# Designing a nanobody against a bacterial toxin

The nanobody covers a surface of its target, a bacterial toxin, formed by two helices and a short strand near the N-terminus. Nonpolar side chains lie among charged ones across this patch.

Toxin sequence: MPAKGGGVRLTPRAEADLEEIWLYSFKTWSLEQADRYHTALVEAFRDLASGRKSGRAAEVRAGMFKYPVGSHMLYYRIAETGLIVIRILHRRMDVGLHL

Starting nanobody: EVQLVESGGGVVQPGRSLRLSCAASGFLLHLYDLHWVRQAPGKGLEWIGNIYYNGGTNYNPSLKSLVTISRDDSTNTLYLQMNSLRAEDTAIYYCARSLLFVPPTDIGYFDYWGKGTLVTVSS

Backbone model:
Amino acid sequence: MPAKGGGVRLTPRAEADLEEIWLYSFKTWSLEQADRYHTALVEAFRDLASGRKSGRAAEVRAGMFKYPVGSHMLYYRIAETGLIVIRILHRRMDVGLHL
Amino acid sequence: EVQLVESGGGVVQPGRSLRLSCAASGFLLHLYDLHWVRQAPGKGLEWIGNIYYNGGTNYNPSLKSLVTISRDDSTNTLYLQMNSLRAEDTAIYYCARSLLFVPPTDIGYFDYWGKGTLVTVSS
Repeated sequence: MPAKGGGVRLTPRAEADLEEIWLYSFKTWSLEQADRYHTALVEAFRDLASGRKSGRAAEVRAGMFKYPVGSHMLYYRIAETGLIVIRILHRRMDVGLHL
Repeated sequence: EVQLVESGGGVVQPGRSLRLSCAASGFLLHLYDLHWVRQAPGKGLEWIGNIYYNGGTNYNPSLKSLVTISRDDSTNTLYLQMNSLRAEDTAIYYCARSLLFVPPTDIGYFDYWGKGTLVTVSS
């Protein structure tokens, strides 16, 4: 379901997730790969906000959706003002312990 | 906590150049879109330009030849270079962070603002 308004907001936890992912990618691989992966995450935000892509319902919480990007799962909600990114968790994490 | 702190303001003569700094803390500035905005005495806010997370820049057409926005990721600092300063450039200059994928000139989407630094251009 596409978000109205068009903007993307990240919760403080999602911002921390995004920055931790960038730092890990930089330390483990390279600046170029960290920037490329960051761009992939941000472009997924755009696609979900515009409705070009849609995630699936996340059973752990009503009104929450999930969408895979690389090794991570984006957890988000759709609001009148746009997309709200709740968390960005590694795909093998138990979402119930981290939401 | 997210903070943006501007510095480098002061009194300068017309025709001179000035570089303002915006130190970011609590987030990695190069992962987000950052903006410069100014407010002249008795006037509304005027968007100057931005730098996108990917490094691209966009400028207010009326100021494009006079300003340059850059950043230094190693010091987590955003810069505004202003050239050929005029009396009408006297203003409080703010840096701000916006939500992603919003119109860059719509300051209603800016979620964090600095407190500003005053630039006075006088002979």

All structures and binding effects here are computed rather than measured. Numbering runs sequentially along each chain, not by an antibody scheme. Each candidate mutates the nanobody and is compared with the reference, the best design so far.

## CDR1 and CDR3 across the helices and strand

Nanobody L28 rests against toxin E19 and L23, and nanobody L99 against toxin R9. Is L to H at position 28, with L to D at position 99, an upgrade for binding?

Prediction: No, a large downgrade, with no reliable pose. Losing nonpolar packing is a plausible cause, but either mutation could be responsible.

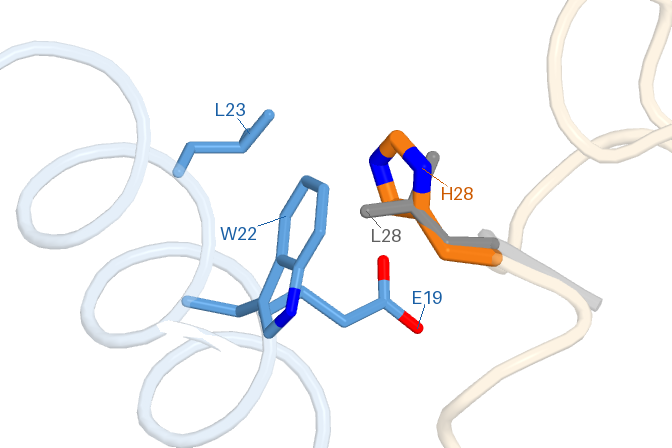
L to H at position 28, overlaid on the reference pose, with the old side chain gray, the new orange, and toxin E19, W22 and L23 blue. The close-ups each come from a single predicted structure, whose polar contacts are dashed; the text follows the consensus of the predictions, so the two can differ.

Nanobody Y32 hydrogen-bonds to toxin E19. With Y to F at position 32, would you call the result a stronger or weaker binder?

Prediction: Stronger, and it becomes the reference. The ring, now without its hydroxyl, lies against toxin E15. Packing may matter more here than a hydrogen bond that competes with water.

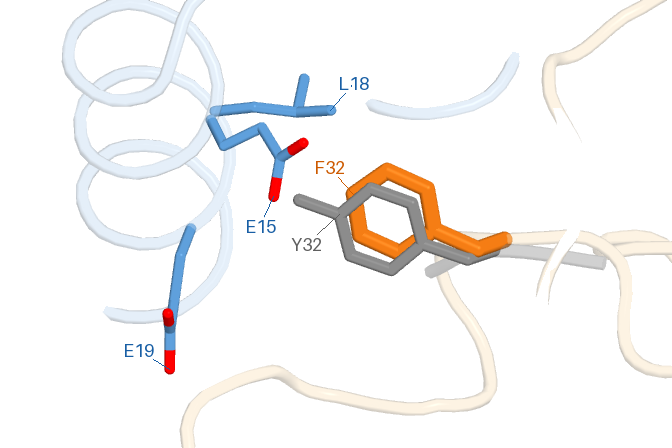
Y to F at position 32, beside toxin E15, L18 and E19.

Nanobody F101 contacts toxin V8, V42 and R46. Does the candidate with F to S at position 101 hold on more tightly?

Prediction: Seemingly not; its grip loosens greatly. Its placement is uncertain, probably because serine is too small and polar to bridge the strand and helix.

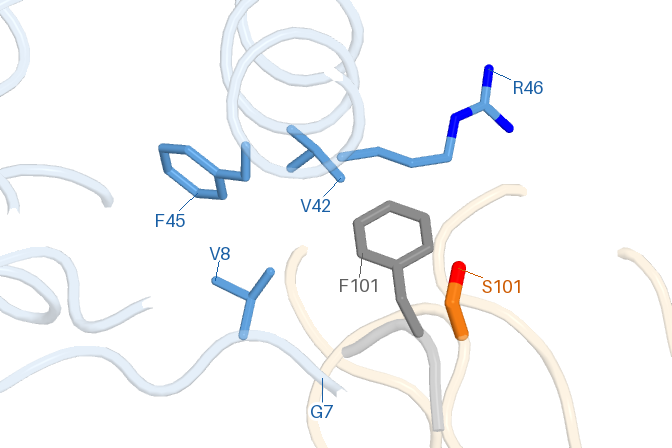
F to S at position 101, overlaid near toxin G7, V8, V42, F45 and R46.

Nanobody L31 nestles against toxin W22 and H38, its backbone hydrogen-bonding to the latter, while nanobody L99 meets toxin R9. Does L to D at position 31, with L to V at position 99, weaken the interaction?

Prediction: Yes, severely, and no convincing complex emerges. Burying a charge beside tryptophan is probably costly, though the shorter valine may contribute.

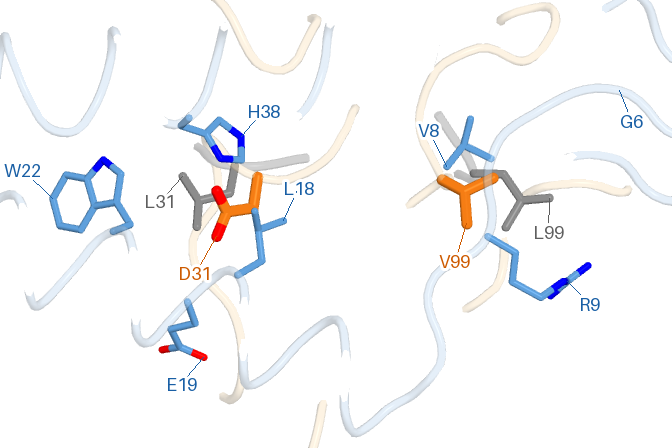
L to D at position 31 and L to V at position 99, overlaid near toxin R9, W22 and H38.

Could L to I at position 31 alone, changing that same leucine against toxin W22 and H38, give a tighter hold?

Prediction: No, a far looser hold, without a dependable pose. Isoleucine matches leucine in size but branches nearer the backbone, which suggests that shape matters here.

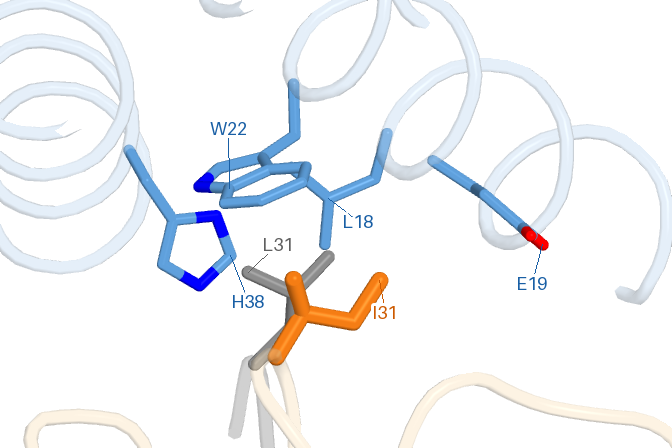
L to I at position 31, beside toxin L18, E19, W22 and H38.

Nanobody L28 touches toxin E19 and L23, whereas nanobody L34 has no steady partner on the toxin. After L to I at position 28 and L to M at position 34, does the nanobody bind more or less avidly?

Prediction: More avidly, it seems, and both mutations enter the reference. Nanobody I28 keeps the packing and adds a backbone hydrogen bond to toxin E19, while nanobody H30 now touches and hydrogen-bonds to toxin D35. CDR1 may be better seated, though neither mutation can be credited alone.

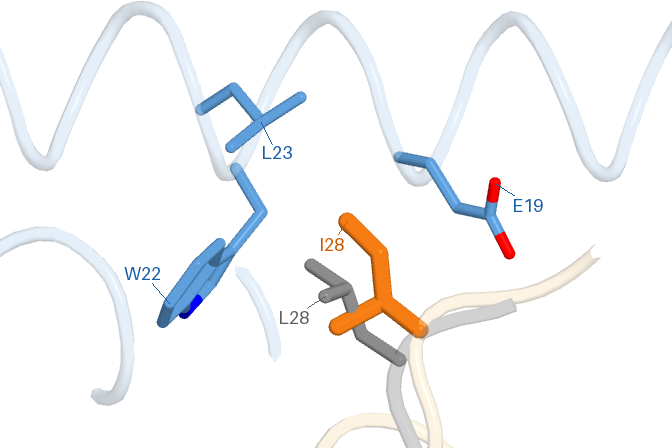
L to I at position 28, beside toxin E19, W22 and L23.

## The second helix and the surrounding rim

Nanobody D106 makes no lasting contact with the toxin. Is D to K at position 106 an upgrade over the reference?

Prediction: No, a steep downgrade that leaves the pose unresolved. The contacts do not explain why.

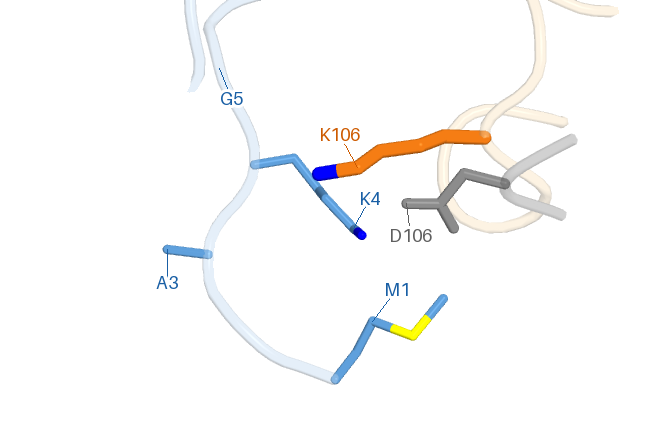
D to K at position 106, overlaid near toxin M1, A3, K4 and G5.

Nanobody Y53, in CDR2, leans on toxin V42 and hydrogen-bonds to toxin E43. Would Y to I at position 53 make a stronger or weaker binder?

Prediction: Much weaker, with no trustworthy placement. Isoleucine offers neither the flat ring nor the hydroxyl, and either loss may matter.

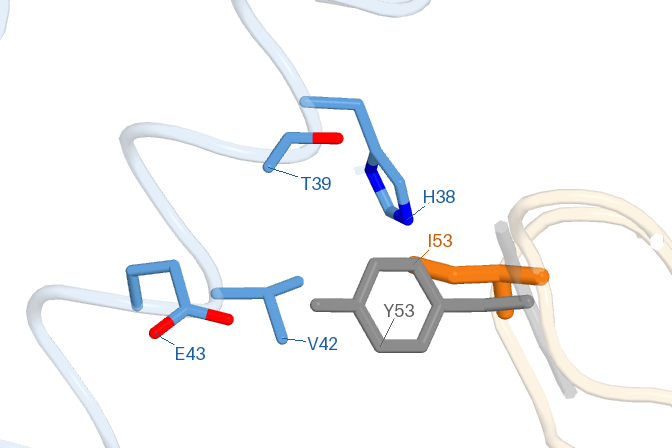
Y to I at position 53, overlaid near toxin H38, T39, V42 and E43.

Nanobody L99 touches toxin R9, and nanobody F101 spans toxin V8, V42 and R46. Does the candidate with L to Y at position 99 and F to H at position 101 hold on more tightly?

Prediction: Seemingly not; its grip loosens. The tyrosine reaches toxin V8 and R9. The histidine hydrogen-bonds to toxin R46 and the V42 backbone but loses V8. New polar bonds may not repay lost nonpolar contact, although the two mutations cannot be separated.

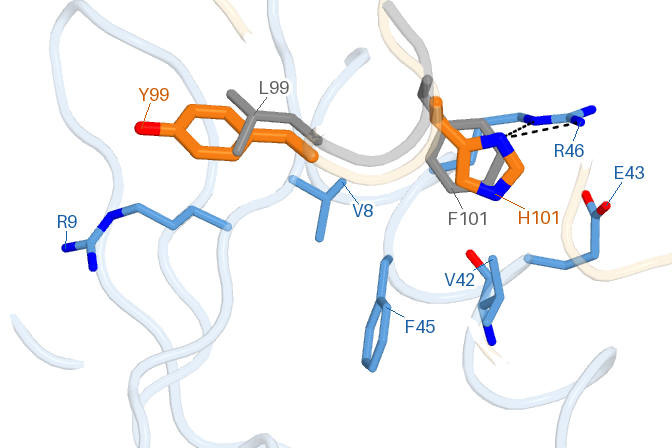
L to Y at position 99 and F to H at position 101, beside toxin V8, R9, V42 and R46.

Does L to N at position 99, replacing only the leucine against toxin R9, weaken the interaction?

Prediction: Yes, greatly. Asparagine merely grazes toxin V8 and R9. The backbone bond from nanobody L100 to toxin V8 disappears, as does the bond from nanobody Y53 to toxin E43. Leucine probably helps hold CDR3 along the strand.

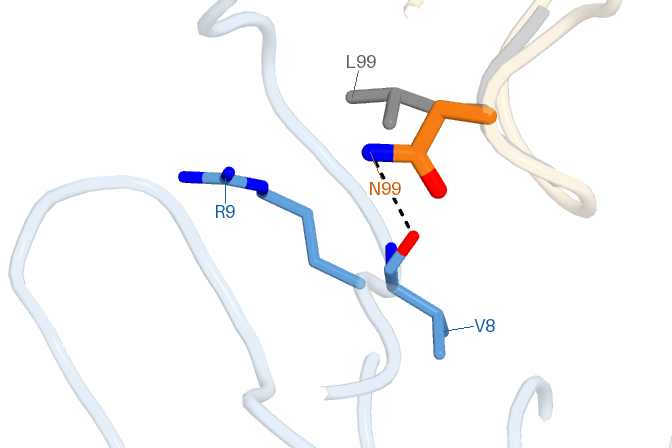
L to N at position 99, beside toxin V8 and R9.

Nanobody L31 now sits among toxin E19, W22 and H38. Could L to K at position 31 give a tighter hold?

Prediction: No, a much looser one, with no settled pose. Despite the nearby glutamate, this niche appears to suit leucine better than a long, charged side chain.

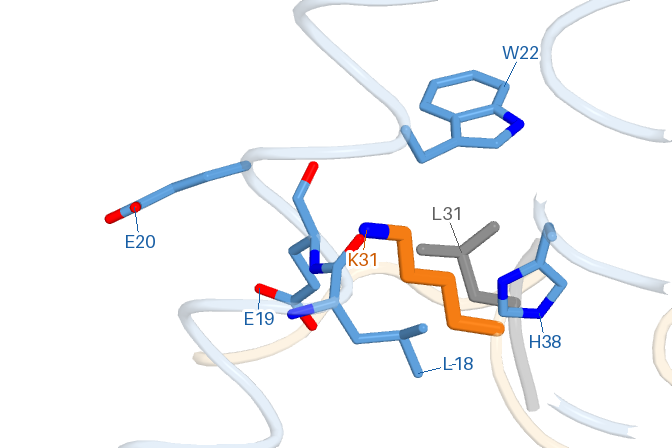
L to K at position 31, overlaid near toxin E19, W22 and H38.

Nanobody Y53 meets toxin V42 and E43, while nanobody D106 lacks a steady contact. After Y to F at position 53 and D to Y at position 106, is binding more or less avid?

Prediction: Far less avid, it seems. The phenylalanine lies against toxin H38 and T39, and the new tyrosine finds no steady partner. Nanobody Y109 gains toxin G7, but nanobody L100 and F101 lose toxin V8, and nanobody F32 loses toxin E15. Either mutation might be disturbing the fit along the strand.

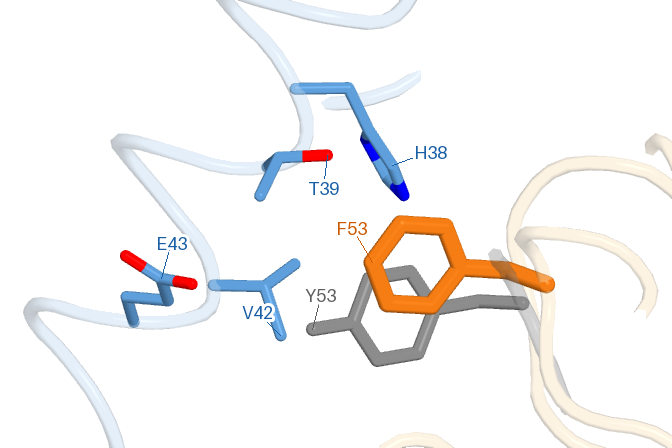
Y to F at position 53, beside toxin H38, T39, V42 and E43.

## The first helix and the groove beside the strand

Nanobody L31 fills the space by toxin E19, W22 and H38. Is L to S at position 31 an upgrade?

Prediction: No, a major downgrade, and the complex is poorly defined. Serine presumably leaves the space unfilled, consistent with a need for leucine's particular shape.

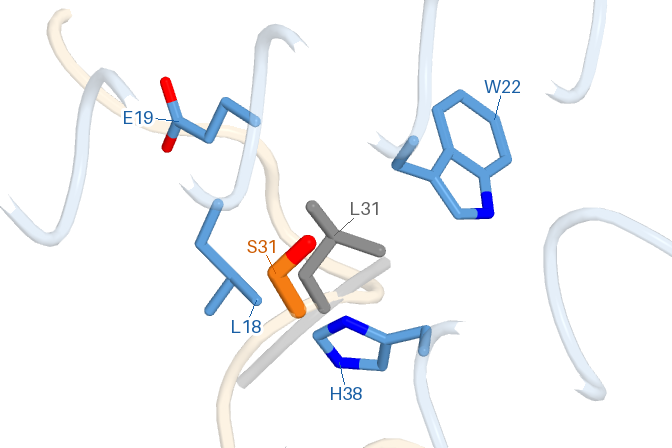
L to S at position 31, overlaid near toxin L18, E19, W22 and H38.

Nanobody I28 touches toxin E19 and L23, with a backbone bond to the former, and nanobody F101 covers toxin V8, V42 and R46. With I to L at position 28 and F to G at position 101, would you expect a stronger or weaker binder?

Prediction: Far weaker. Leucine keeps the packing but not the bond, nanobody H30 loses toxin D35, and glycine only brushes toxin R46. Given the earlier serine result at 101, the missing ring is a likely contributor.

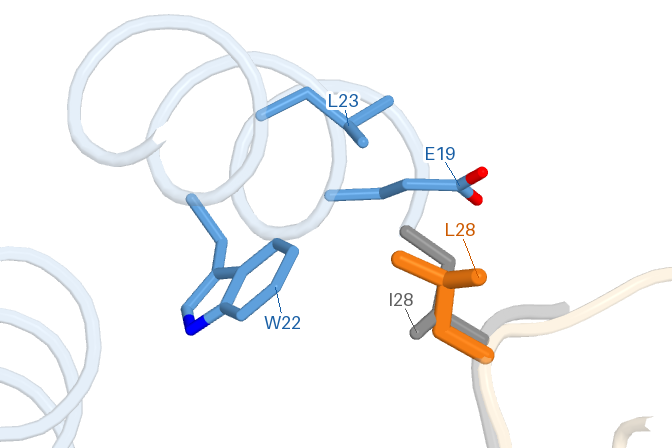
I to L at position 28, beside toxin E19, W22 and L23.

Nanobody R97 forms a salt bridge with toxin E15. Does the candidate with R to S at position 97 hold on more tightly?

Prediction: Seemingly not; its grip loosens sharply, and no clear pose remains. Serine cannot supply the charge, which may also offset repulsion between nanobody D111 and toxin E15.

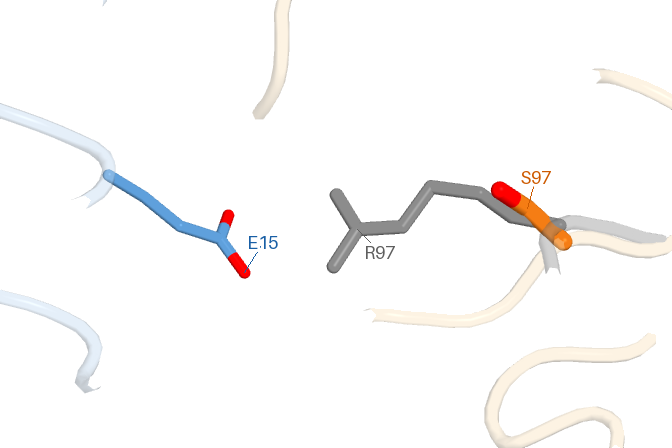
R to S at position 97, overlaid near toxin E15.

Nanobody L100 pairs backbone to backbone with toxin V8 and touches toxin V42. Does L to Y at position 100 weaken the interaction?

Prediction: No, the interaction tightens, and this becomes the reference. Tyrosine keeps both contacts and also reaches toxin L10 and F45, apparently filling the nonpolar groove more fully. Nanobody F32 and Y53 gain contact with toxin L18 and H38, respectively.

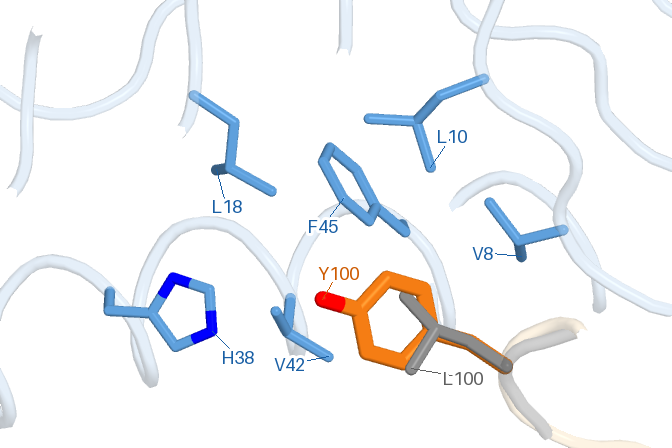
L to Y at position 100, beside toxin V8, L10, V42 and F45.

In this reference, nanobody R97 still pairs with toxin E15. Could R to S at position 97 now give a tighter hold?

Prediction: No, a far looser hold, again without a credible pose. Better packing nearby does not appear to replace the salt bridge.

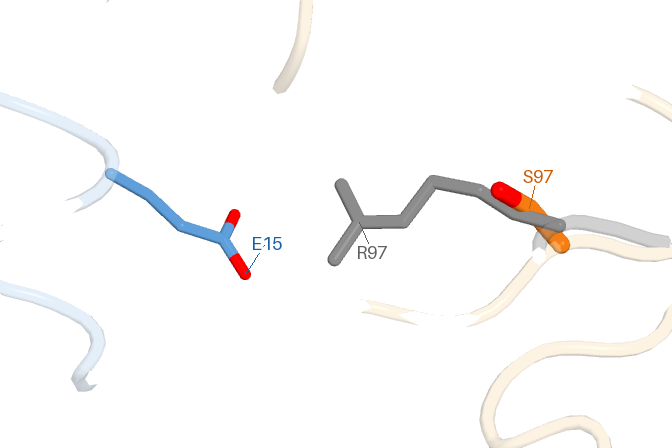
R to S at position 97, overlaid on the updated reference near toxin E15.

Nanobody Y53 lies on toxin H38, T39 and V42, and nanobody F101 on toxin V8, V42 and R46. After Y to H at position 53 and F to Y at position 101, does the nanobody bind more or less avidly?

Prediction: Much less avidly, it seems. The pose shifts: histidine loses toxin V42, the only contact the new tyrosine retains. Nanobody L99 leaves toxin R9, and nanobody Y100 loses its backbone bond. Aromatic character alone seems insufficient, though either mutation could drive the shift.

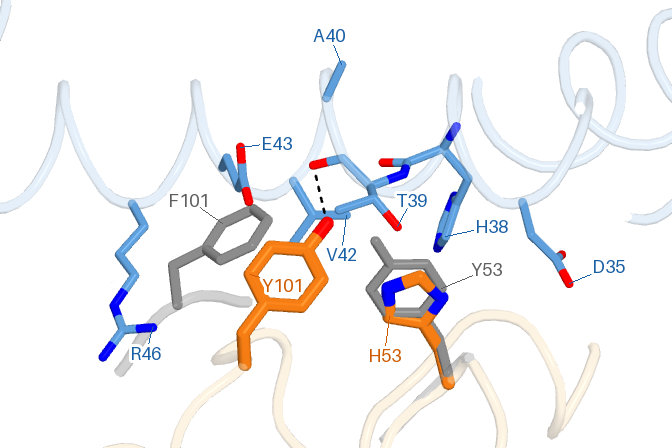
Y to H at position 53 and F to Y at position 101, with the reference overlaid on the new pose near toxin H38, T39, V42 and R46.

## The whole interface

The best design carries L to I at position 28, Y to F at position 32, L to M at position 34 and L to Y at position 100. It is predicted to bind far better than the start, with a confidently modelled interface.

Final nanobody: EVQLVESGGGVVQPGRSLRLSCAASGFILHLFDMHWVRQAPGKGLEWIGNIYYNGGTNYNPSLKSLVTISRDDSTNTLYLQMNSLRAEDTAIYYCARSLYFVPPTDIGYFDYWGKGTLVTVSS

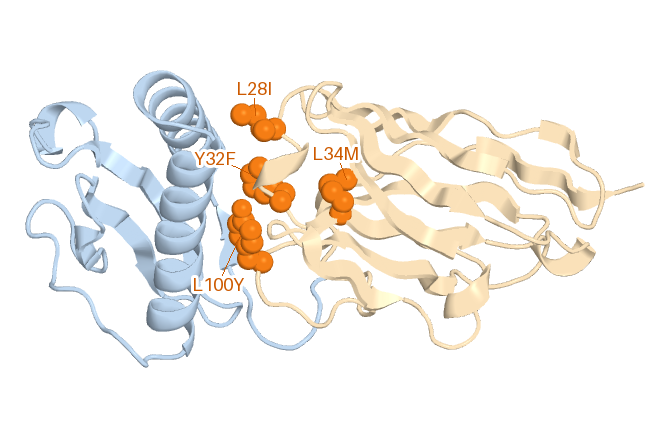
The final complex, with the toxin pale blue, the nanobody pale orange and the mutated side chains as orange spheres.

The predictions favor a CDR3 laid along the toxin's strand: leucine at 99 against toxin R9, tyrosine at 100 filling the groove while its backbone bonds to toxin V8, and phenylalanine at 101 bridging to the second helix. They also favor arginine at 97 opposite toxin E15 and tyrosine at 53 against toxin H38, T39 and V42. In CDR1, they prefer leucine at 31 beside toxin W22, phenylalanine at 32, and isoleucine at 28 together with methionine at 34.

They argue against small polar residues at the nonpolar contacts, charge or altered branching at 31, removing the salt bridge, and reversing the charge at 106, even though that position has no steady contact with the toxin.